Designing a nanobody against an Alcanivorax DUF4440 protein

A phenylalanine sits on a loop of this target, a DUF4440 domain-containing protein from an unclassified Alcanivorax. Around it lie strands rich in hydrophobic side chains and a helix carrying glutamines and an arginine.

Target sequence: MAFFMLLCCRAWADEGSAWVERYTQAMNAQDSAALAELIADQATVVVTLTLGPQEAPMVVTLTRAEYLQQQKALWRFAAGQTIAISDVRQTVSDEGLRVSLHQRETYQLFQQAFHQESDIVLTLQRFQGRYQVAHIRTRSRQW

Starting nanobody: QVQLQESGGGLVQPGGSLRLSCAASGTSSLFFIAGWYRQAPGKERELVASIVPLGRPIYAESVEGRFTISRDNVKNTLYLQMNSLKPEDTAMYYCRDFVHDSWGQGTQVTVSS

That phenylalanine is the target's F110. The nanobody starts with its CDR2 loop against the strands, and CDR1 and CDR3 mostly along the helix. Numbering is sequential along each chain and follows no antibody scheme. All structures and outcomes here come from a computational model, and real binding may differ. Every replacement is in the binder, and each variant is built on and compared with the best design so far.

1. Q: How does L30K/I58L/D101W change binding to the target? A: It sharply erodes predicted binding, and the model cannot place the variant reliably. In the starting design, L30 only grazes the target's E66, but I58 in CDR2 rests against its L109, F110, Q112 and F114, and D101 in CDR3 forms a salt bridge with its R76. Tryptophan cannot supply that charge, though any of the three replacements could contribute.

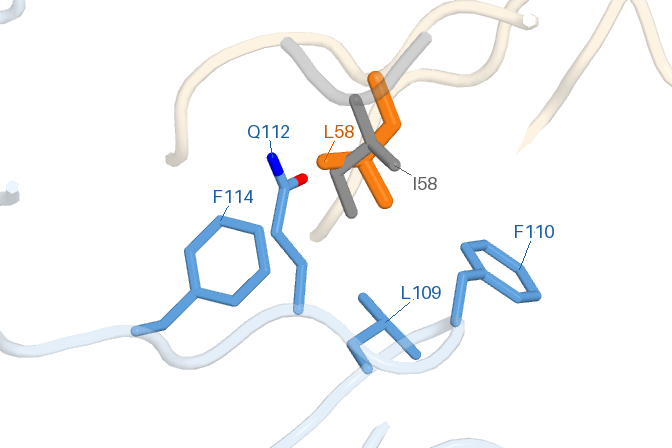
I58L beside the target's L109, F110, Q112 and F114, with the old side chain gray, the new one orange and target residues blue. Only one of the repeated predictions is pictured each time, with dashes for its possible hydrogen bonds; some don't hold up in repeat predictions, and the text doesn't count them.

2. Q: Does R56G/F98H raise binding? A: It doesn't; predicted binding falls steeply and the pose becomes uncertain. The binder's R56 had hydrogen-bonded to the backbone of the target's A113 and leaned on F114, while F98 lay against the target's F77 and F110. Glycine removes one side chain and histidine makes the other more polar, plausibly weakening both patches.

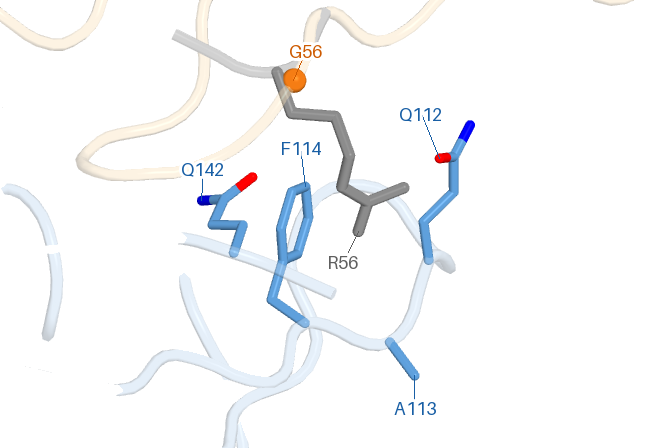
R56G, laid onto the earlier pose, near the target's Q112, A113, F114 and Q142.

3. Q: How would L54V/Y59K/F98L change the interaction? A: It likely wouldn't, according to the model, so the starting design stays. Binder position 54 trades the target's L49, Q116, S140 and Q142 for V47, V60 and Q70, and K59 gains a backbone hydrogen bond to Q112. L98 still meets the target's F77 and F110, suggesting that hydrophobic contact there need not be aromatic.

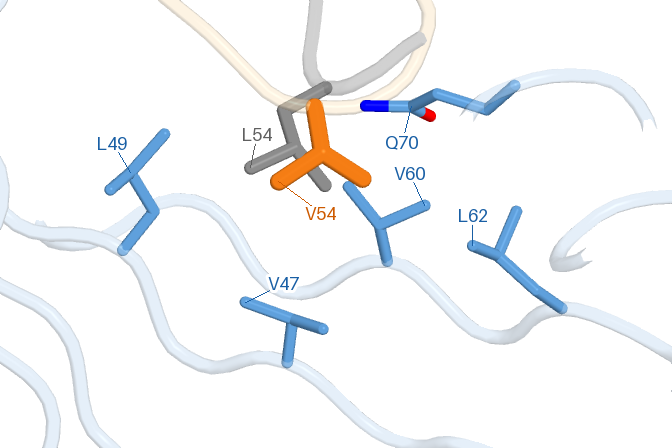
L54V near the target's V47, V60 and Q70, with the old binder laid onto the new pose.

4. Q: Does I33L/L54I/I58A favour or disfavour binding? A: It disfavours binding in the prediction. In CDR1, position 33 keeps the target's A73 but swaps L74 for F77 and F110, while I54 settles against its V47 and L49. A58 merely brushes the target's Q112. Alanine seems too short to cover the hydrophobic patch that isoleucine reached, a likely source of the decline.

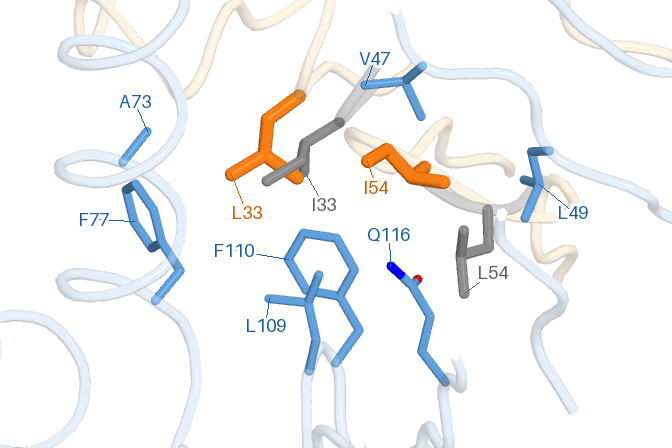
L54I and I33L among the target's V47, L49, A73, F77 and F110.

5. Q: What does L54I/Y59F/H100D do to binding? A: It leaves predicted binding about as is, and is not kept. I54 meets the target's V47, V60 and Q70, as valine did, and F59 makes a backbone hydrogen bond to Q112. D100 gives up the histidine's hydrogen bond to the target's Q69. Either that bond matters little or the other changes offset it.

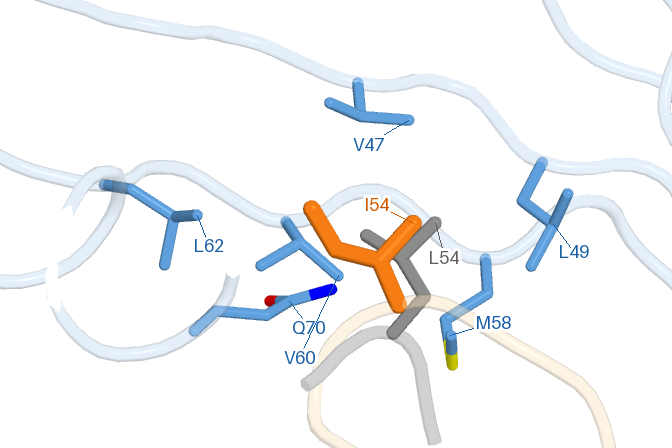
L54I near the target's V47, V60 and Q70, with the old binder laid onto the new pose.

6. Q: Does S50I/L54Q/V99H raise binding? A: No, it is expected to lower it greatly, and no dependable pose emerges. The binder's small S50 had sat against the target's F110, L54 against L49, and V99 against Q69. Isoleucine may crowd F110, and glutamine brings an amide to a partly greasy surface, but the effects cannot be separated.

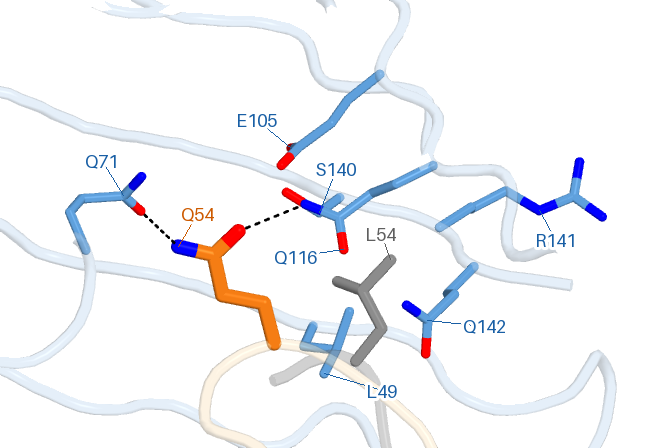
L54Q near the target's L49, Q116, S140 and Q142.

7. Q: How would I33D/R96L change the interaction? A: It would weaken it, the model predicts, leaving the placement in doubt. Replacing R96 in CDR3 removes a positive charge close to the target's R76, which might help. However, I33D puts a carboxylate where isoleucine touched the target's A73 and L74, and burying that charge could cost more.

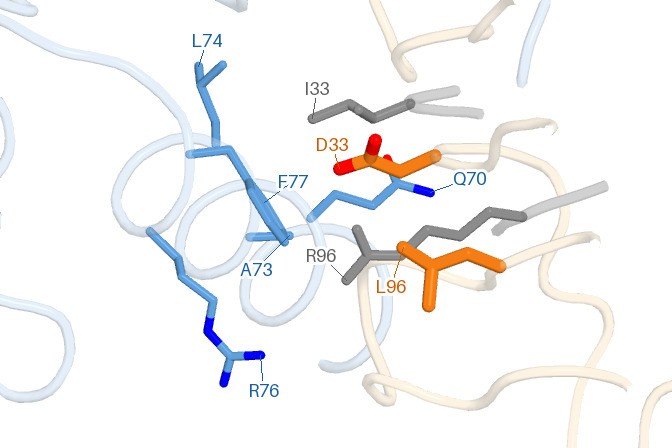
I33D and R96L beside the target's A73, L74, R76 and F77.

8. Q: Does P53G/V99T favour or disfavour binding? A: It favours predicted binding and becomes the best design so far. T99 keeps valine's contact with the target's Q69 and adds A73. P53 had only skimmed the target's Y107, and G53 makes no lasting contact, yet the binder's V52 now reaches Y107, L54 reaches M58 and I33 reaches L109. Glycine may let CDR2 settle closer, though neither replacement is tested alone.

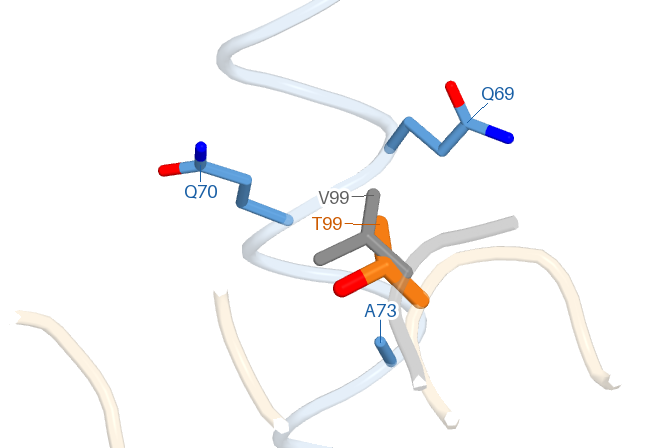
V99T beside the target's Q69, Q70 and A73.

9. Q: How does F32H/D101Q change binding? A: It badly erodes computed binding, with no trustworthy pose. F32 in CDR1 had rested on the target's Q70, and histidine offers a smaller, more polar ring. Glutamine at 101 can hydrogen-bond but lacks the charge for a salt bridge with the target's R76. Either loss could matter.

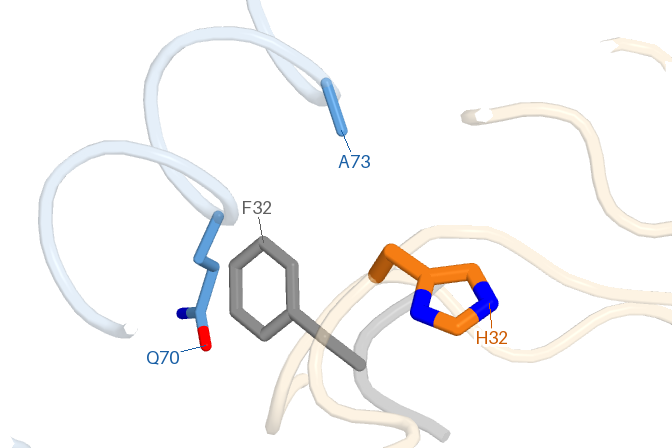
F32H beside the target's Q70 and A73.

10. Q: Does I33Y/I58Y/F98I raise binding? A: It doesn't; predicted binding drops heavily and the model finds no clear placement. All three original side chains touch the target's F110, with I33 also meeting A73, L74 and L109. Two bulky tyrosines and a branched isoleucine may simply be the wrong shapes for this shared space.

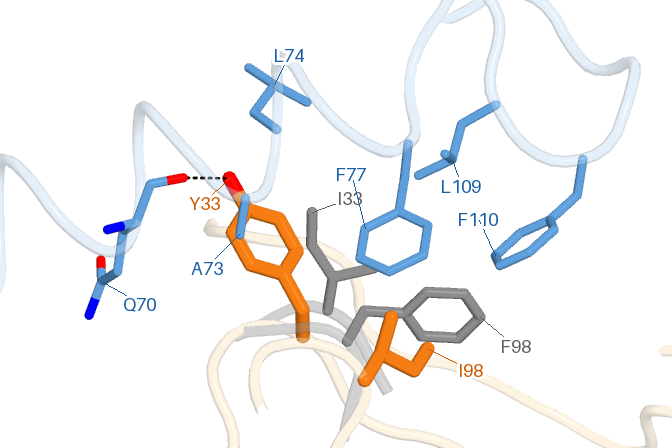
I33Y and F98I among the target's A73, L74, F77, L109 and F110.

11. Q: How would R56V/I58H/F98V change the interaction? A: It is expected to weaken it severely, and the pose is unresolved. The binder's R56 touches the target only lightly at this stage, so I58 and F98 look like the greater losses. Histidine is more polar than isoleucine against the target's F110 and F114, and valine may be too short to span F77 and F110.

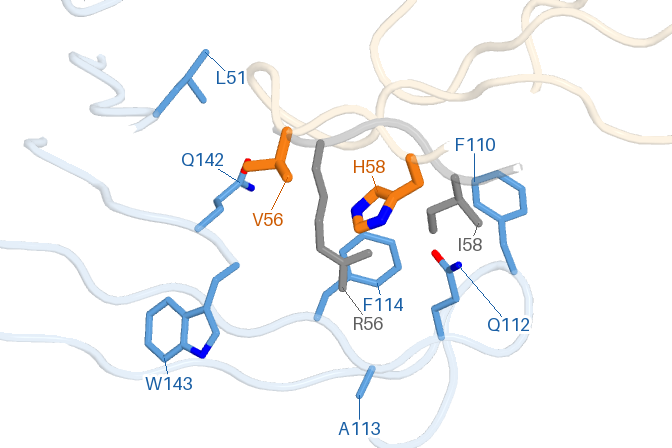
I58H and R56V near the target's F110, Q112, A113 and F114.

12. Q: Does I33S/I58T favour or disfavour binding? A: The prediction is that it disfavours binding. S33 loses the target's A73, L74, L109 and F110 and only grazes Q70. T58 holds the target's Q112 and F114 but lets go of F110, and the binder's V52 slips off Y107 and F114. Small polar side chains apparently leave this hydrophobic surface poorly covered.

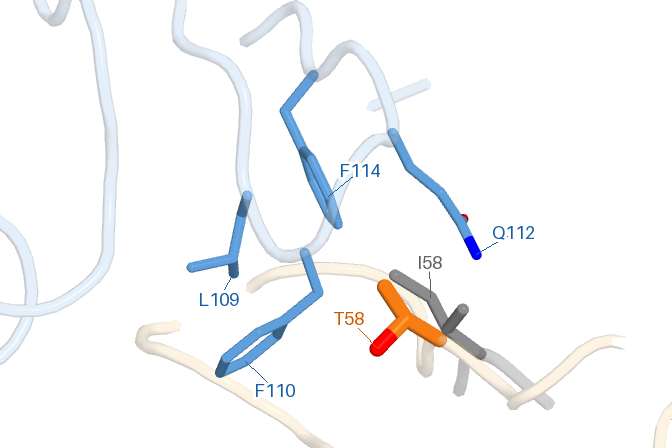
I58T beside the target's L109, F110, Q112 and F114.

13. Q: What does G55M/I58V/D101G do to binding? A: It strongly erodes predicted binding, and the nanobody shifts. V58 retains isoleucine's partners, but G101 loses the salt bridge to the target's R76. M55 trades glycine's backbone hydrogen bond to the target's Q142 for contact with L74 and Y107. The binder's I33 leaves L74, L109 and F110, so methionine may be intruding on its space.

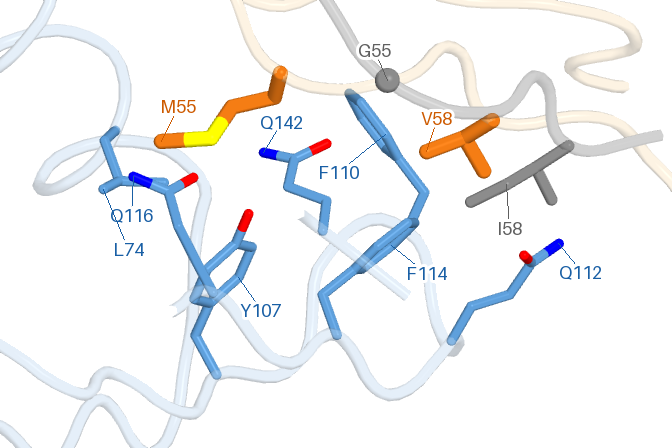
I58V and G55M near the target's L74, Y107, F110 and F114.

14. Q: Does L54Y/G55V/H100Y raise binding? A: It does, by a large predicted margin, and is now the best design so far. Y54 keeps leucine's contacts with the target's L49, M58 and V60 and adds a hydrogen bond to Q70, suiting a greasy patch with a polar edge. V55 exchanges the backbone bond to the target's Q142 for hydrophobic contact with L51. Y100 lies against the target's Q69, which histidine had come to touch only lightly. All three may contribute.

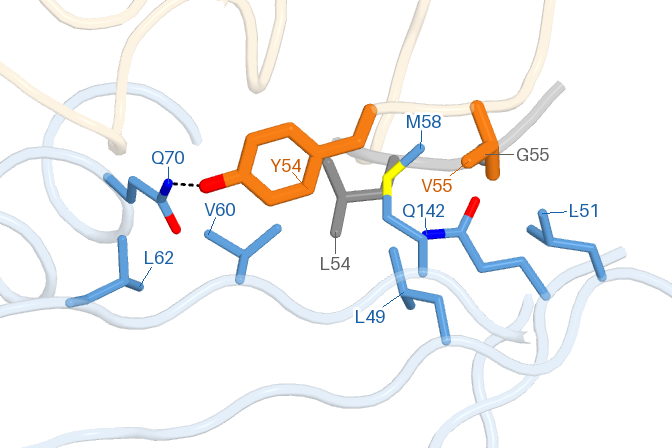
L54Y and G55V among the target's L49, L51, M58, V60 and Q70.

15. Q: How would S28D/S29A/F98Y change the interaction? A: It would weaken it greatly in the model. The two CDR1 serines lose faint contacts with the target's E66 and Q70, and T99 loses its packing against Q69. Y98 still meets the target's F77 and F110 and gains a backbone hydrogen bond with R76. These contacts hardly explain so large a drop, though the added hydroxyl may be awkward to bury.

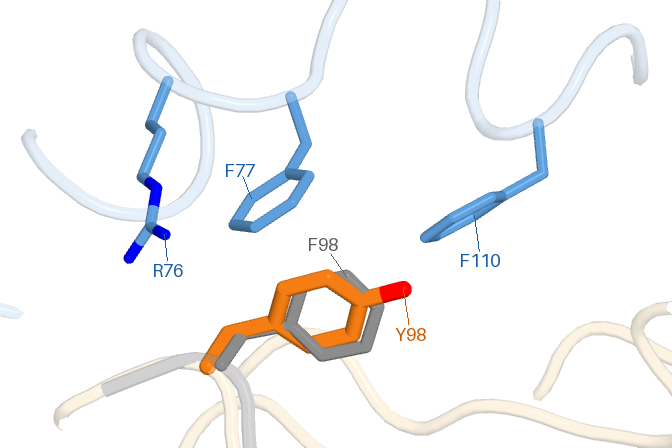
F98Y beside the target's R76, F77 and F110, with the old binder laid onto the new pose.

16. Q: Does F32L/V55G favour or disfavour binding? A: It strongly disfavours predicted binding. L32 still touches the target's Q70, while the return to glycine at 55 gives up L51 and leaves only a glancing contact with Q142. This hints that valine matters, but the lost aromatic ring at 32 could also be responsible.

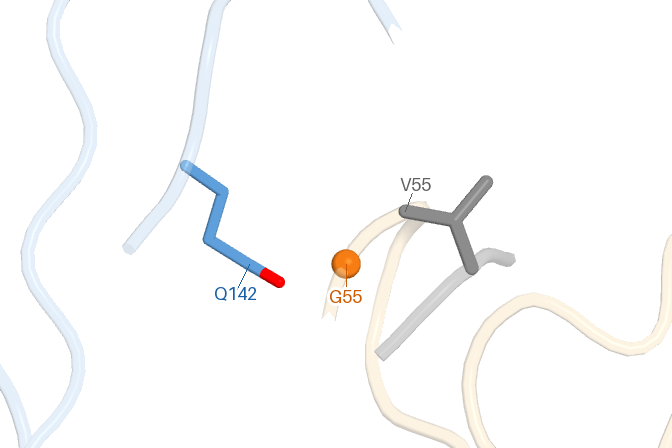
V55G near the target's Q142, with the old binder laid onto the new pose.

17. Q: How does L30F/V55R/F98Y change binding? A: It erodes computed binding considerably. Position 30 stays clear of the target, and Y98 keeps the target's F77 and F110. R55 leaves the target's L51 to hydrogen-bond with Y107 and Q116 and lie along F114 and Q142. The new contacts do not explain the decline; burying arginine's charge, losing L51 or adding the hydroxyl at 98 might.

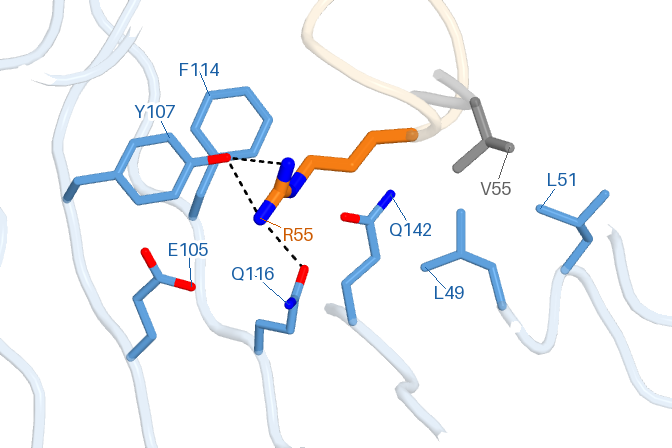
V55R among the target's L51, Y107, F114, Q116 and Q142.

18. Q: Does V55H/R56M/T99L raise binding? A: It doesn't; predicted binding is much lower. H55 also abandons the target's L51, turning to Y107, F114 and Q142. By now R56 hydrogen-bonds to the target's Q112 and the backbones of A113 and W143, a network that methionine cannot reproduce. L99 touches the target's Q69 and A73 but lacks the backbone hydrogen bond to Q69 seen with T99. These losses probably outweigh histidine's new bonds.

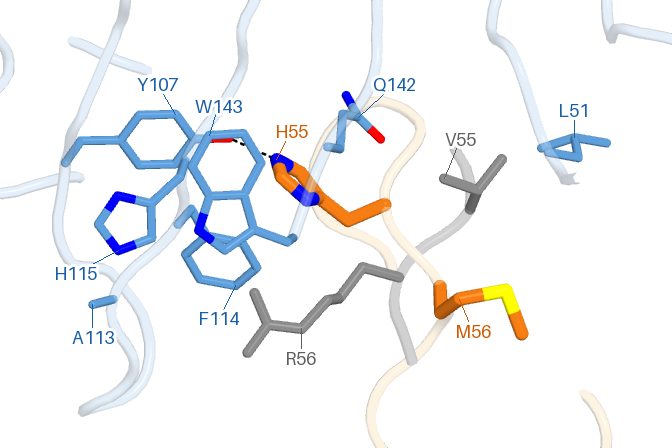
V55H and R56M near the target's L51, Y107, A113, F114 and W143.

The best design overall is variant 14, which carries P53G/L54Y/G55V/V99T/H100Y. It is predicted to bind far better than the starting nanobody, and the model is confident about its interface.

Final nanobody: QVQLQESGGGLVQPGGSLRLSCAASGTSSLFFIAGWYRQAPGKERELVASIVGYVRPIYAESVEGRFTISRDNVKNTLYLQMNSLKPEDTAMYYCRDFTYDSWGQGTQVTVSS

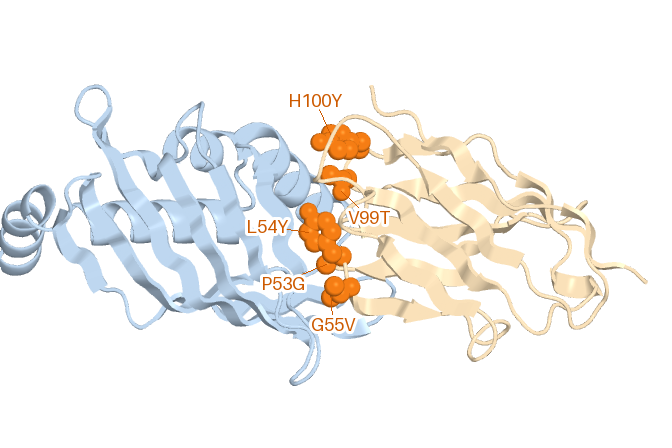
The final complex, with the target pale blue, the binder pale orange and the side chains that differ from the start as orange spheres.

So what does this target want? The predictions favour a close hydrophobic fit around its F110, supplied by the binder's I33, V52, I58 and F98, with L47 and a small S50 alongside. Leucine appears tolerable at 98. In CDR2, they favour glycine at 53, a tyrosine at 54 that covers the target's L49, M58 and V60 while bonding to Q70, a compact valine at 55 against L51, and an arginine at 56 to donate hydrogen bonds. Along the target's helix, they favour the binder's F32 against Q70, T99 and Y100 against Q69, and a negative charge at 101 facing R76.

The modelled results argue against polar or much smaller side chains at 33 and 58, tyrosine at 33, 58 or 98, long or polar side chains at 55, and loss of the salt bridge. Because every variant combines replacements, these preferences are inferences from recurring patterns.